Client: My target is an ECF-subfamily RNA polymerase sigma-70 factor from Eubacteriales: MAPSEKMNEITRLVEQYGDDVMRTAYVMLKSKELAEDAYQETFLRLCRYYDSYRKECSEKTWITGIVINVCRDFLRSAWKKRVTVTDDFSAQISESDTQEIVEKKDEKEELLRSIMKLPDKYREMIHLYYYQELDIKEISRILKIPGGTVKSRLFKARNLLAGMLGGEANG

The starting minibinder has 63 residues: MSEREKLKEAMRELPREYVQVALKLLEKGDSESEEKLEEAHEYFRKKRSKYFKEFEELEEEER

What does the site look like?

Consultant: The binder lays two helices across a helical surface. Its first helix covers a hydrophobic patch including target M7, I10, V14, F43, L44 and C47. Its second meets a more polar stretch around target E36, D37 and Q40. The structures are computed rather than measured, and every verdict on binding is a prediction drawn from the modelled interface.

Client: The first round is Y18F+L23K+F52G. What happens?

Consultant: Predicted affinity decreases sharply. Originally, binder Y18 rests against target Q40 and L44, binder L23 against target K6, M7, I10 and C47, and binder F52 against target E36. The variant cannot be placed reliably. Burying lysine or putting glycine in a helix could be costly, but the effects are not separated.

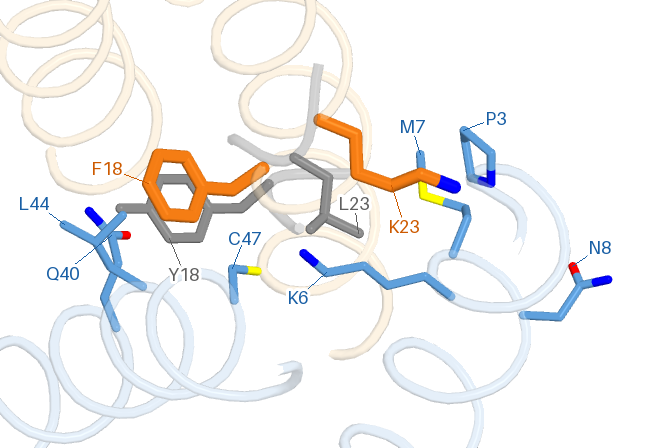
L23K and Y18F are overlaid on the earlier pose near target M7, Q40, L44 and C47, with old side chains gray, new ones orange and target residues blue. Dashes in these pictures mark polar contacts in a single prediction; the description keeps to bonds found in a majority of the models.

Client: What about Y18W?

Consultant: It is predicted to weaken binding. Tryptophan keeps the contacts with target Q40 and L44 and hydrogen bonds to the Q40 backbone, but binder P15 loses target F43. The larger ring may shift the first helix.

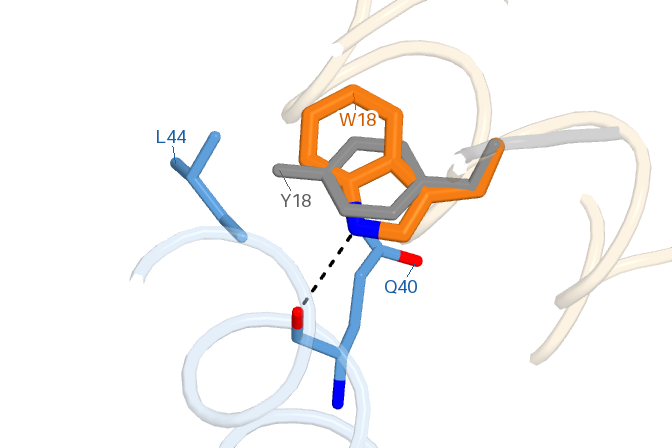
Y18W is shown with target Q40 and L44, the old binder laid onto the new pose.

Client: And R48K, in the binder's second helix?

Consultant: That is predicted to impair binding severely. The arginine forms salt bridges with target E36 and D37 and a hydrogen bond with target Q40. With lysine, no dependable binding arrangement emerges, so positive charge alone seems insufficient here.

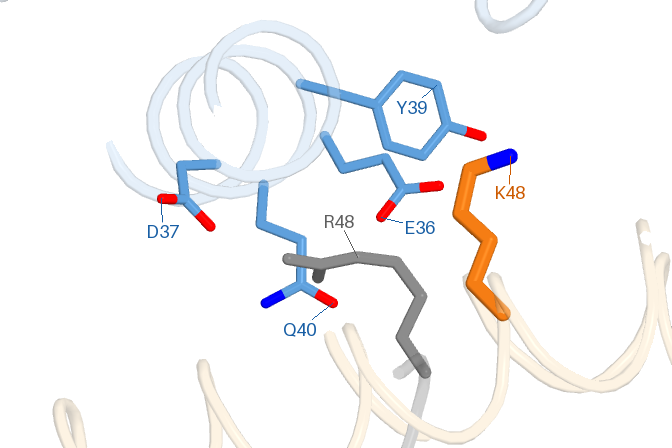
R48K appears beside target E36, D37, Y39 and Q40.

Client: How does R48Y fare?

Consultant: Predicted affinity decreases relative to the start. Tyrosine lies against target M22, E36 and Y39 but gives up arginine's salt bridges and hydrogen bond. Gains elsewhere, including a salt bridge from binder E56 to target K32, apparently do not compensate.

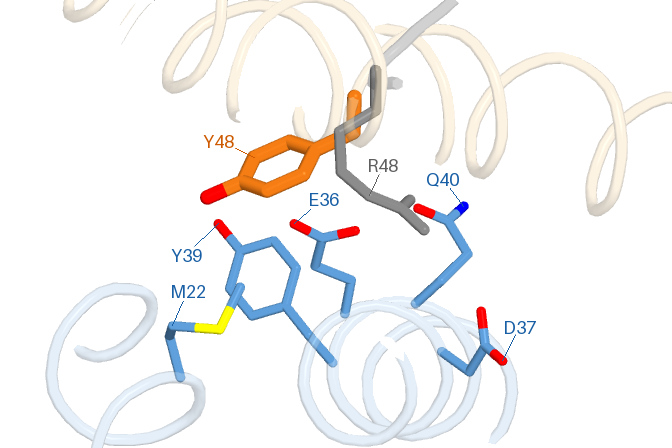
R48Y is drawn among target M22, E36, D37, Y39 and Q40.

Client: What does R48K+F52I+R63E do?

Consultant: It is predicted to be strongly deleterious, and the binder's placement becomes uncertain. Binder F52 originally touches target E36, while binder R63, at the chain's end, only grazes target Q99. R48K fares similarly alone, so this says little about the other mutations.

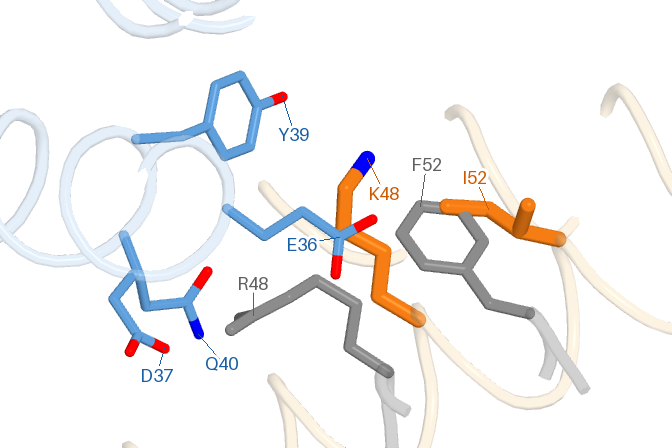
R48K and F52I are shown with target E36, D37, Y39 and Q40.

Client: And P15F, in the first helix?

Consultant: It is predicted to impair binding. Phenylalanine retains proline's contacts with target V14, Y39 and F43 and adds Q40. However, binder R16 stops packing against target E15, and binder R48 loses its salt bridge to target D37. The added bulk may unsettle the fit.

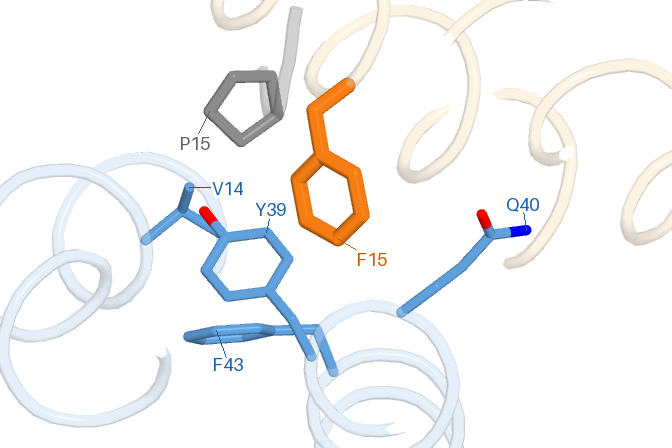
P15F appears with target V14, Y39, Q40 and F43.

Client: What about its neighbor, with R16K?

Consultant: Predicted affinity increases, and this becomes the working design. Arginine leans on target E15 and forms a salt bridge with it. Lysine keeps that bridge while lying against target T11 and V14. Its slimmer chain may suit this edge of the hydrophobic patch.

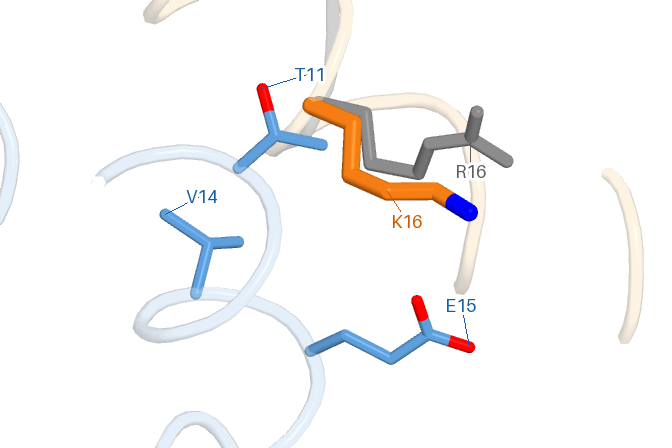
R16K is shown beside target T11, V14 and E15.

Client: On that background, how does L26I+F44M+E59D do?

Consultant: It is predicted to weaken binding greatly. Binder I26 meets target C47 and R48 as leucine does, position 44 still only brushes target Q40, and position 59 has no lasting contact. Elsewhere, binder V19 loses packing with target F43, and binder R48 with target E36. The contacts do not identify which mutation is responsible.

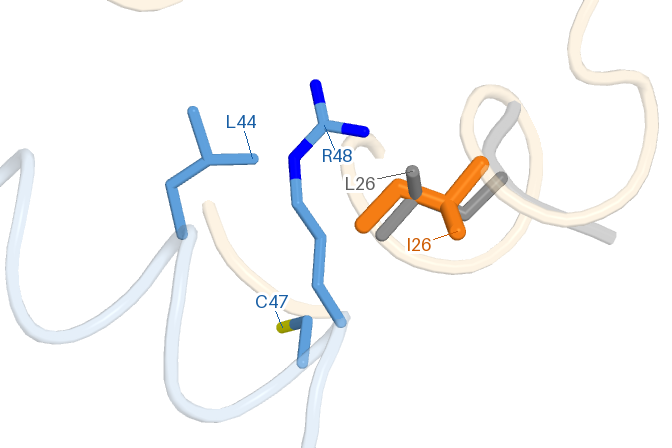
L26I is drawn near target L44, C47 and R48.

Client: And K16T+L23W+R63N?

Consultant: Predicted affinity decreases steeply. Short, uncharged threonine loses the salt bridge to target E15 and scarcely reaches target T11 and V14. Binder W23 keeps leucine's partners, and position 63 stays off the interface. The losses at 16 are a plausible cause, though tryptophan's bulk could also matter.

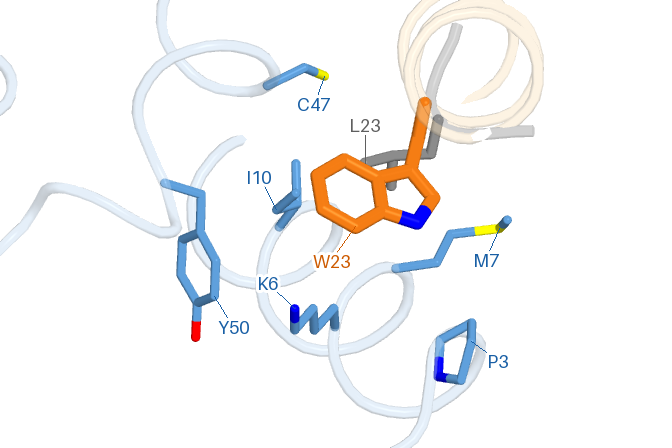
L23W appears among target K6, M7, I10 and C47.

Client: What comes of V19L+E56H+E59R?

Consultant: This round is predicted to be highly deleterious, with no trustworthy placement of the binder. Binder V19 nestles among target I10, V14, F43 and C47, whereas binder E56 and E59 make little or no contact. Leucine may overfill that space, but it is not tested alone.

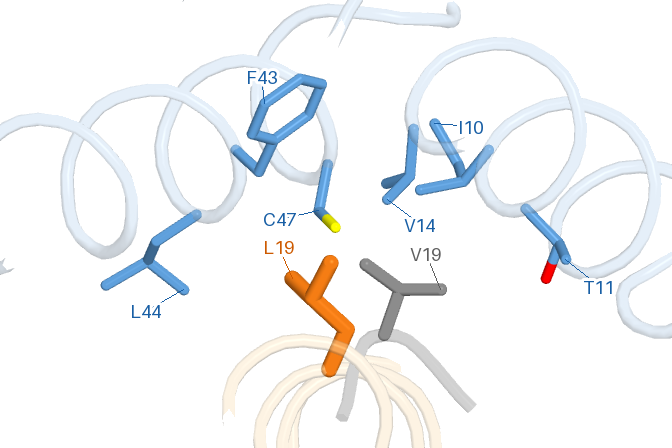
V19L is shown with target I10, V14, F43 and C47.

Client: What about Y18F by itself?

Consultant: It is predicted to be neutral, and the working design keeps tyrosine. Phenylalanine still rests against target Q40 and L44. Despite some lost contacts nearby, the hydroxyl appears dispensable, suggesting that the first round's loss involves its other mutations.

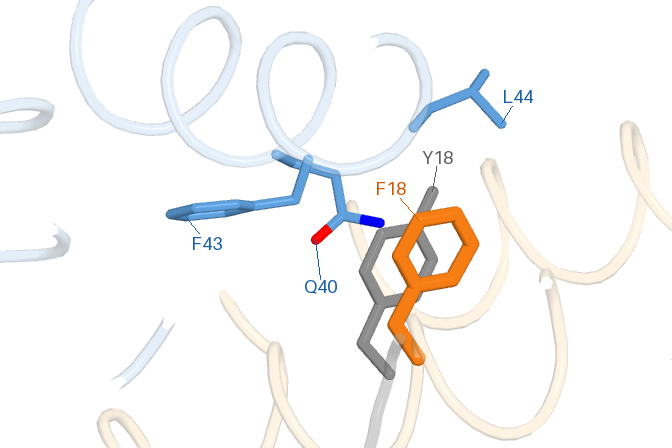
Y18F is drawn beside target Q40, F43 and L44.

Client: How does K8Q+L26I+H41Y turn out?

Consultant: It is predicted to strengthen binding, and all three mutations join the working design. Binder H41 contacts only target Q40. Tyrosine also reaches target E41 and L44, hydrogen bonding to E41. Binder Q8 makes no stable contact, I26 keeps leucine's partners, and binder E27 gains a salt bridge to target K6. Tyrosine's longer reach is a plausible explanation, but no variant isolates it.

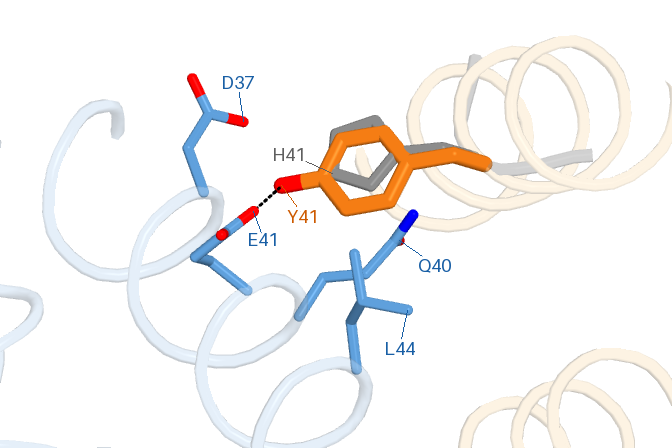
H41Y appears with target D37, Q40, E41 and L44.

Client: What does R48L do to this binder?

Consultant: Predicted affinity is essentially unchanged, so arginine stays. Leucine keeps the packing against target E36 and Y39 without arginine's polar bonds, while binder Y41 and R45 gain hydrogen bonds to the target backbone. Those may compensate. Arginine is therefore replaceable here, although the lysine and tyrosine results come from a different background.

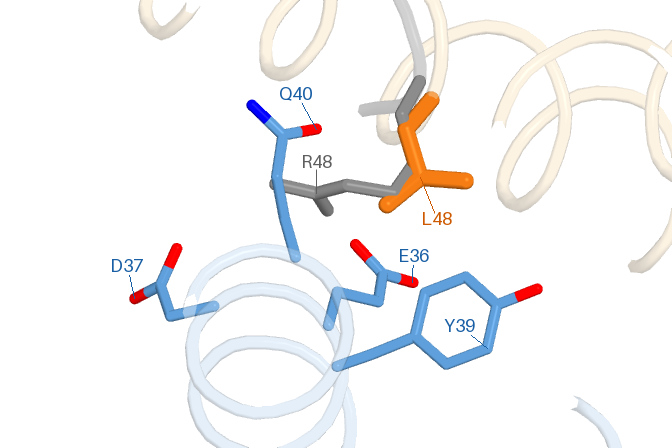
R48L is shown near target E36, D37, Y39 and Q40.

Client: And the charge reversal E59K?

Consultant: It is predicted to be neutral and is not kept. Late in the second helix, glutamate has no persistent partner and lysine merely skims target E100, probably too little contact to matter.

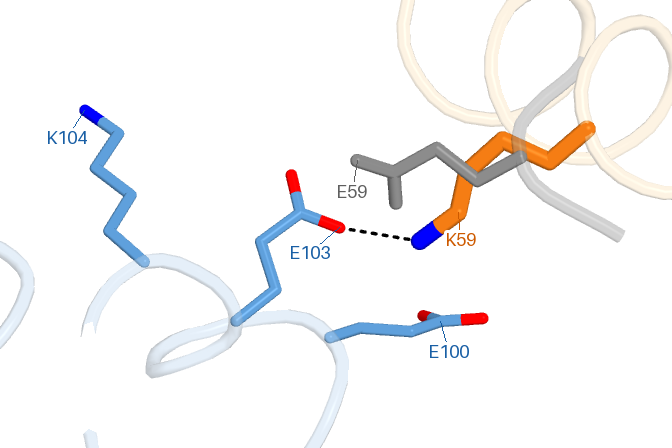
E59K is drawn with target E100, E103 and K104.

Client: What about F44I?

Consultant: That is predicted to impair binding severely. Isoleucine actually contacts target Q40 more than phenylalanine does. Yet binder R45 loses its hydrogen bond with target Q40, binder R48 its salt bridge to target D37, and binder F52 its contact with target M22. The ring may help position the second helix.

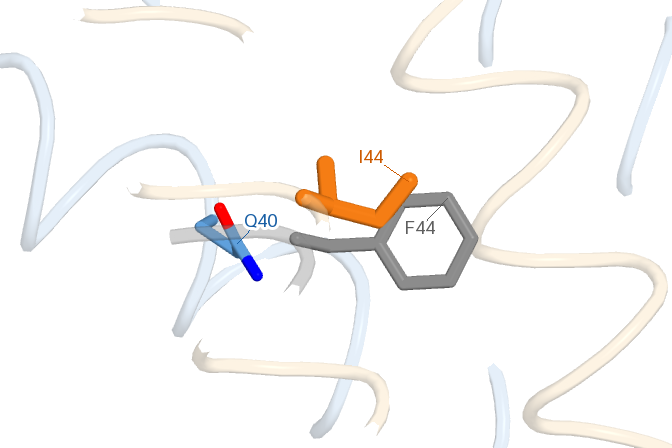
F44I appears beside target Q40.

Client: How does K53R fare?

Consultant: Predicted binding stays about the same, and lysine remains. Neither side chain engages the target steadily from this second-helix position, and the charge is conserved.

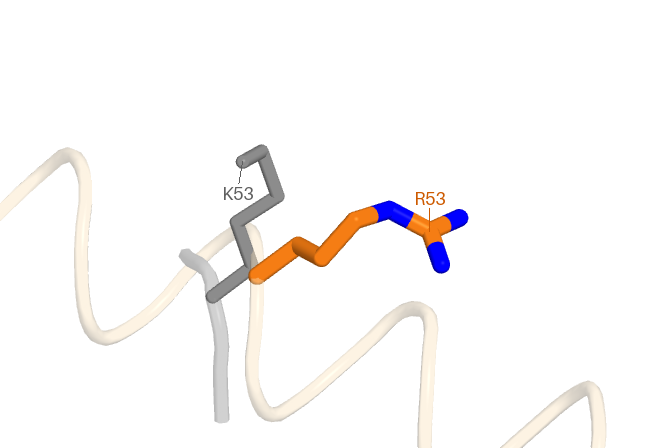
K53R is shown with no target residue close enough to draw.

Client: And F44N?

Consultant: Predicted affinity decreases greatly. Like phenylalanine, asparagine hardly reaches target Q40, but binder R48 again loses target D37, and binder F52 loses target M22. Together with F44I and the round containing F44M, this suggests that F44 supports the binder's own shape.

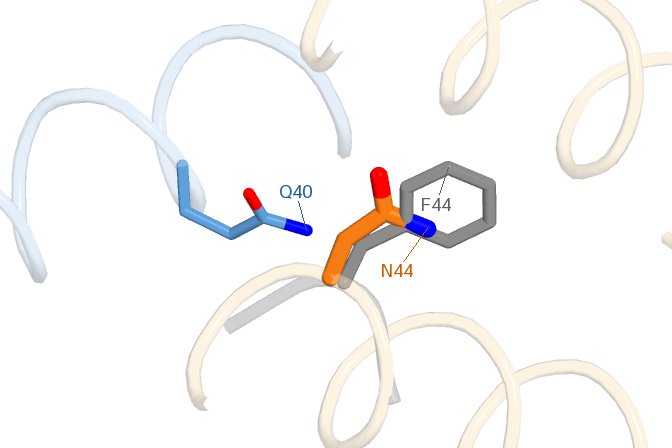
F44N is drawn next to target Q40.

Client: Which design is best overall?

Consultant: The one carrying K8Q+R16K+L26I+H41Y, whose predicted affinity is far above the start and whose interface is modelled confidently: MSEREKLQEAMRELPKEYVQVALKLIEKGDSESEEKLEEAYEYFRKKRSKYFKEFEELEEEER

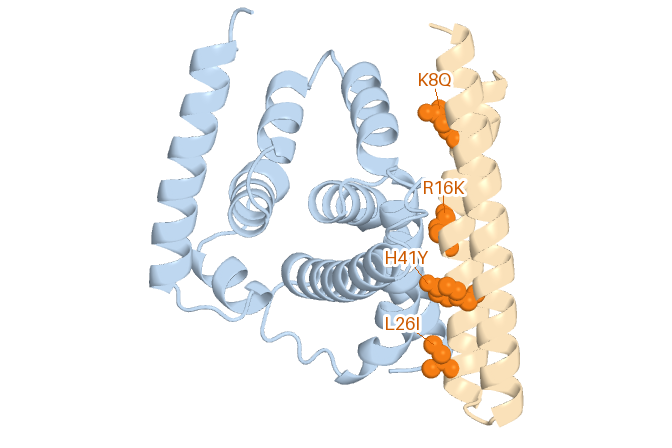
The whole final complex shows the target in pale blue and the binder in pale orange, with side chains that differ from the start as orange spheres.

Client: So what does this target want from a binder?

Consultant: On the first helix, the predictions favor closely fitted hydrophobic side chains: P15, V19, L23 and I26, with tyrosine or phenylalanine at 18. At the edge of that patch, they prefer lysine to arginine at binder 16, paired with target E15.

On the second helix, the favored design sets Y41 against target Q40, E41 and L44, keeps F44 as a likely internal support, and directs R45 and R48 toward the acidic stretch at target E36 and D37. Leucine also serves at binder 48 in that design.

The predictions argue against larger rings at binder 15 and 18, replacing F44, and lysine or tyrosine at 48, at least in the starting background. Enlarging V19 and putting charge or bulk at 23 also look risky, though that evidence comes only from combined mutations.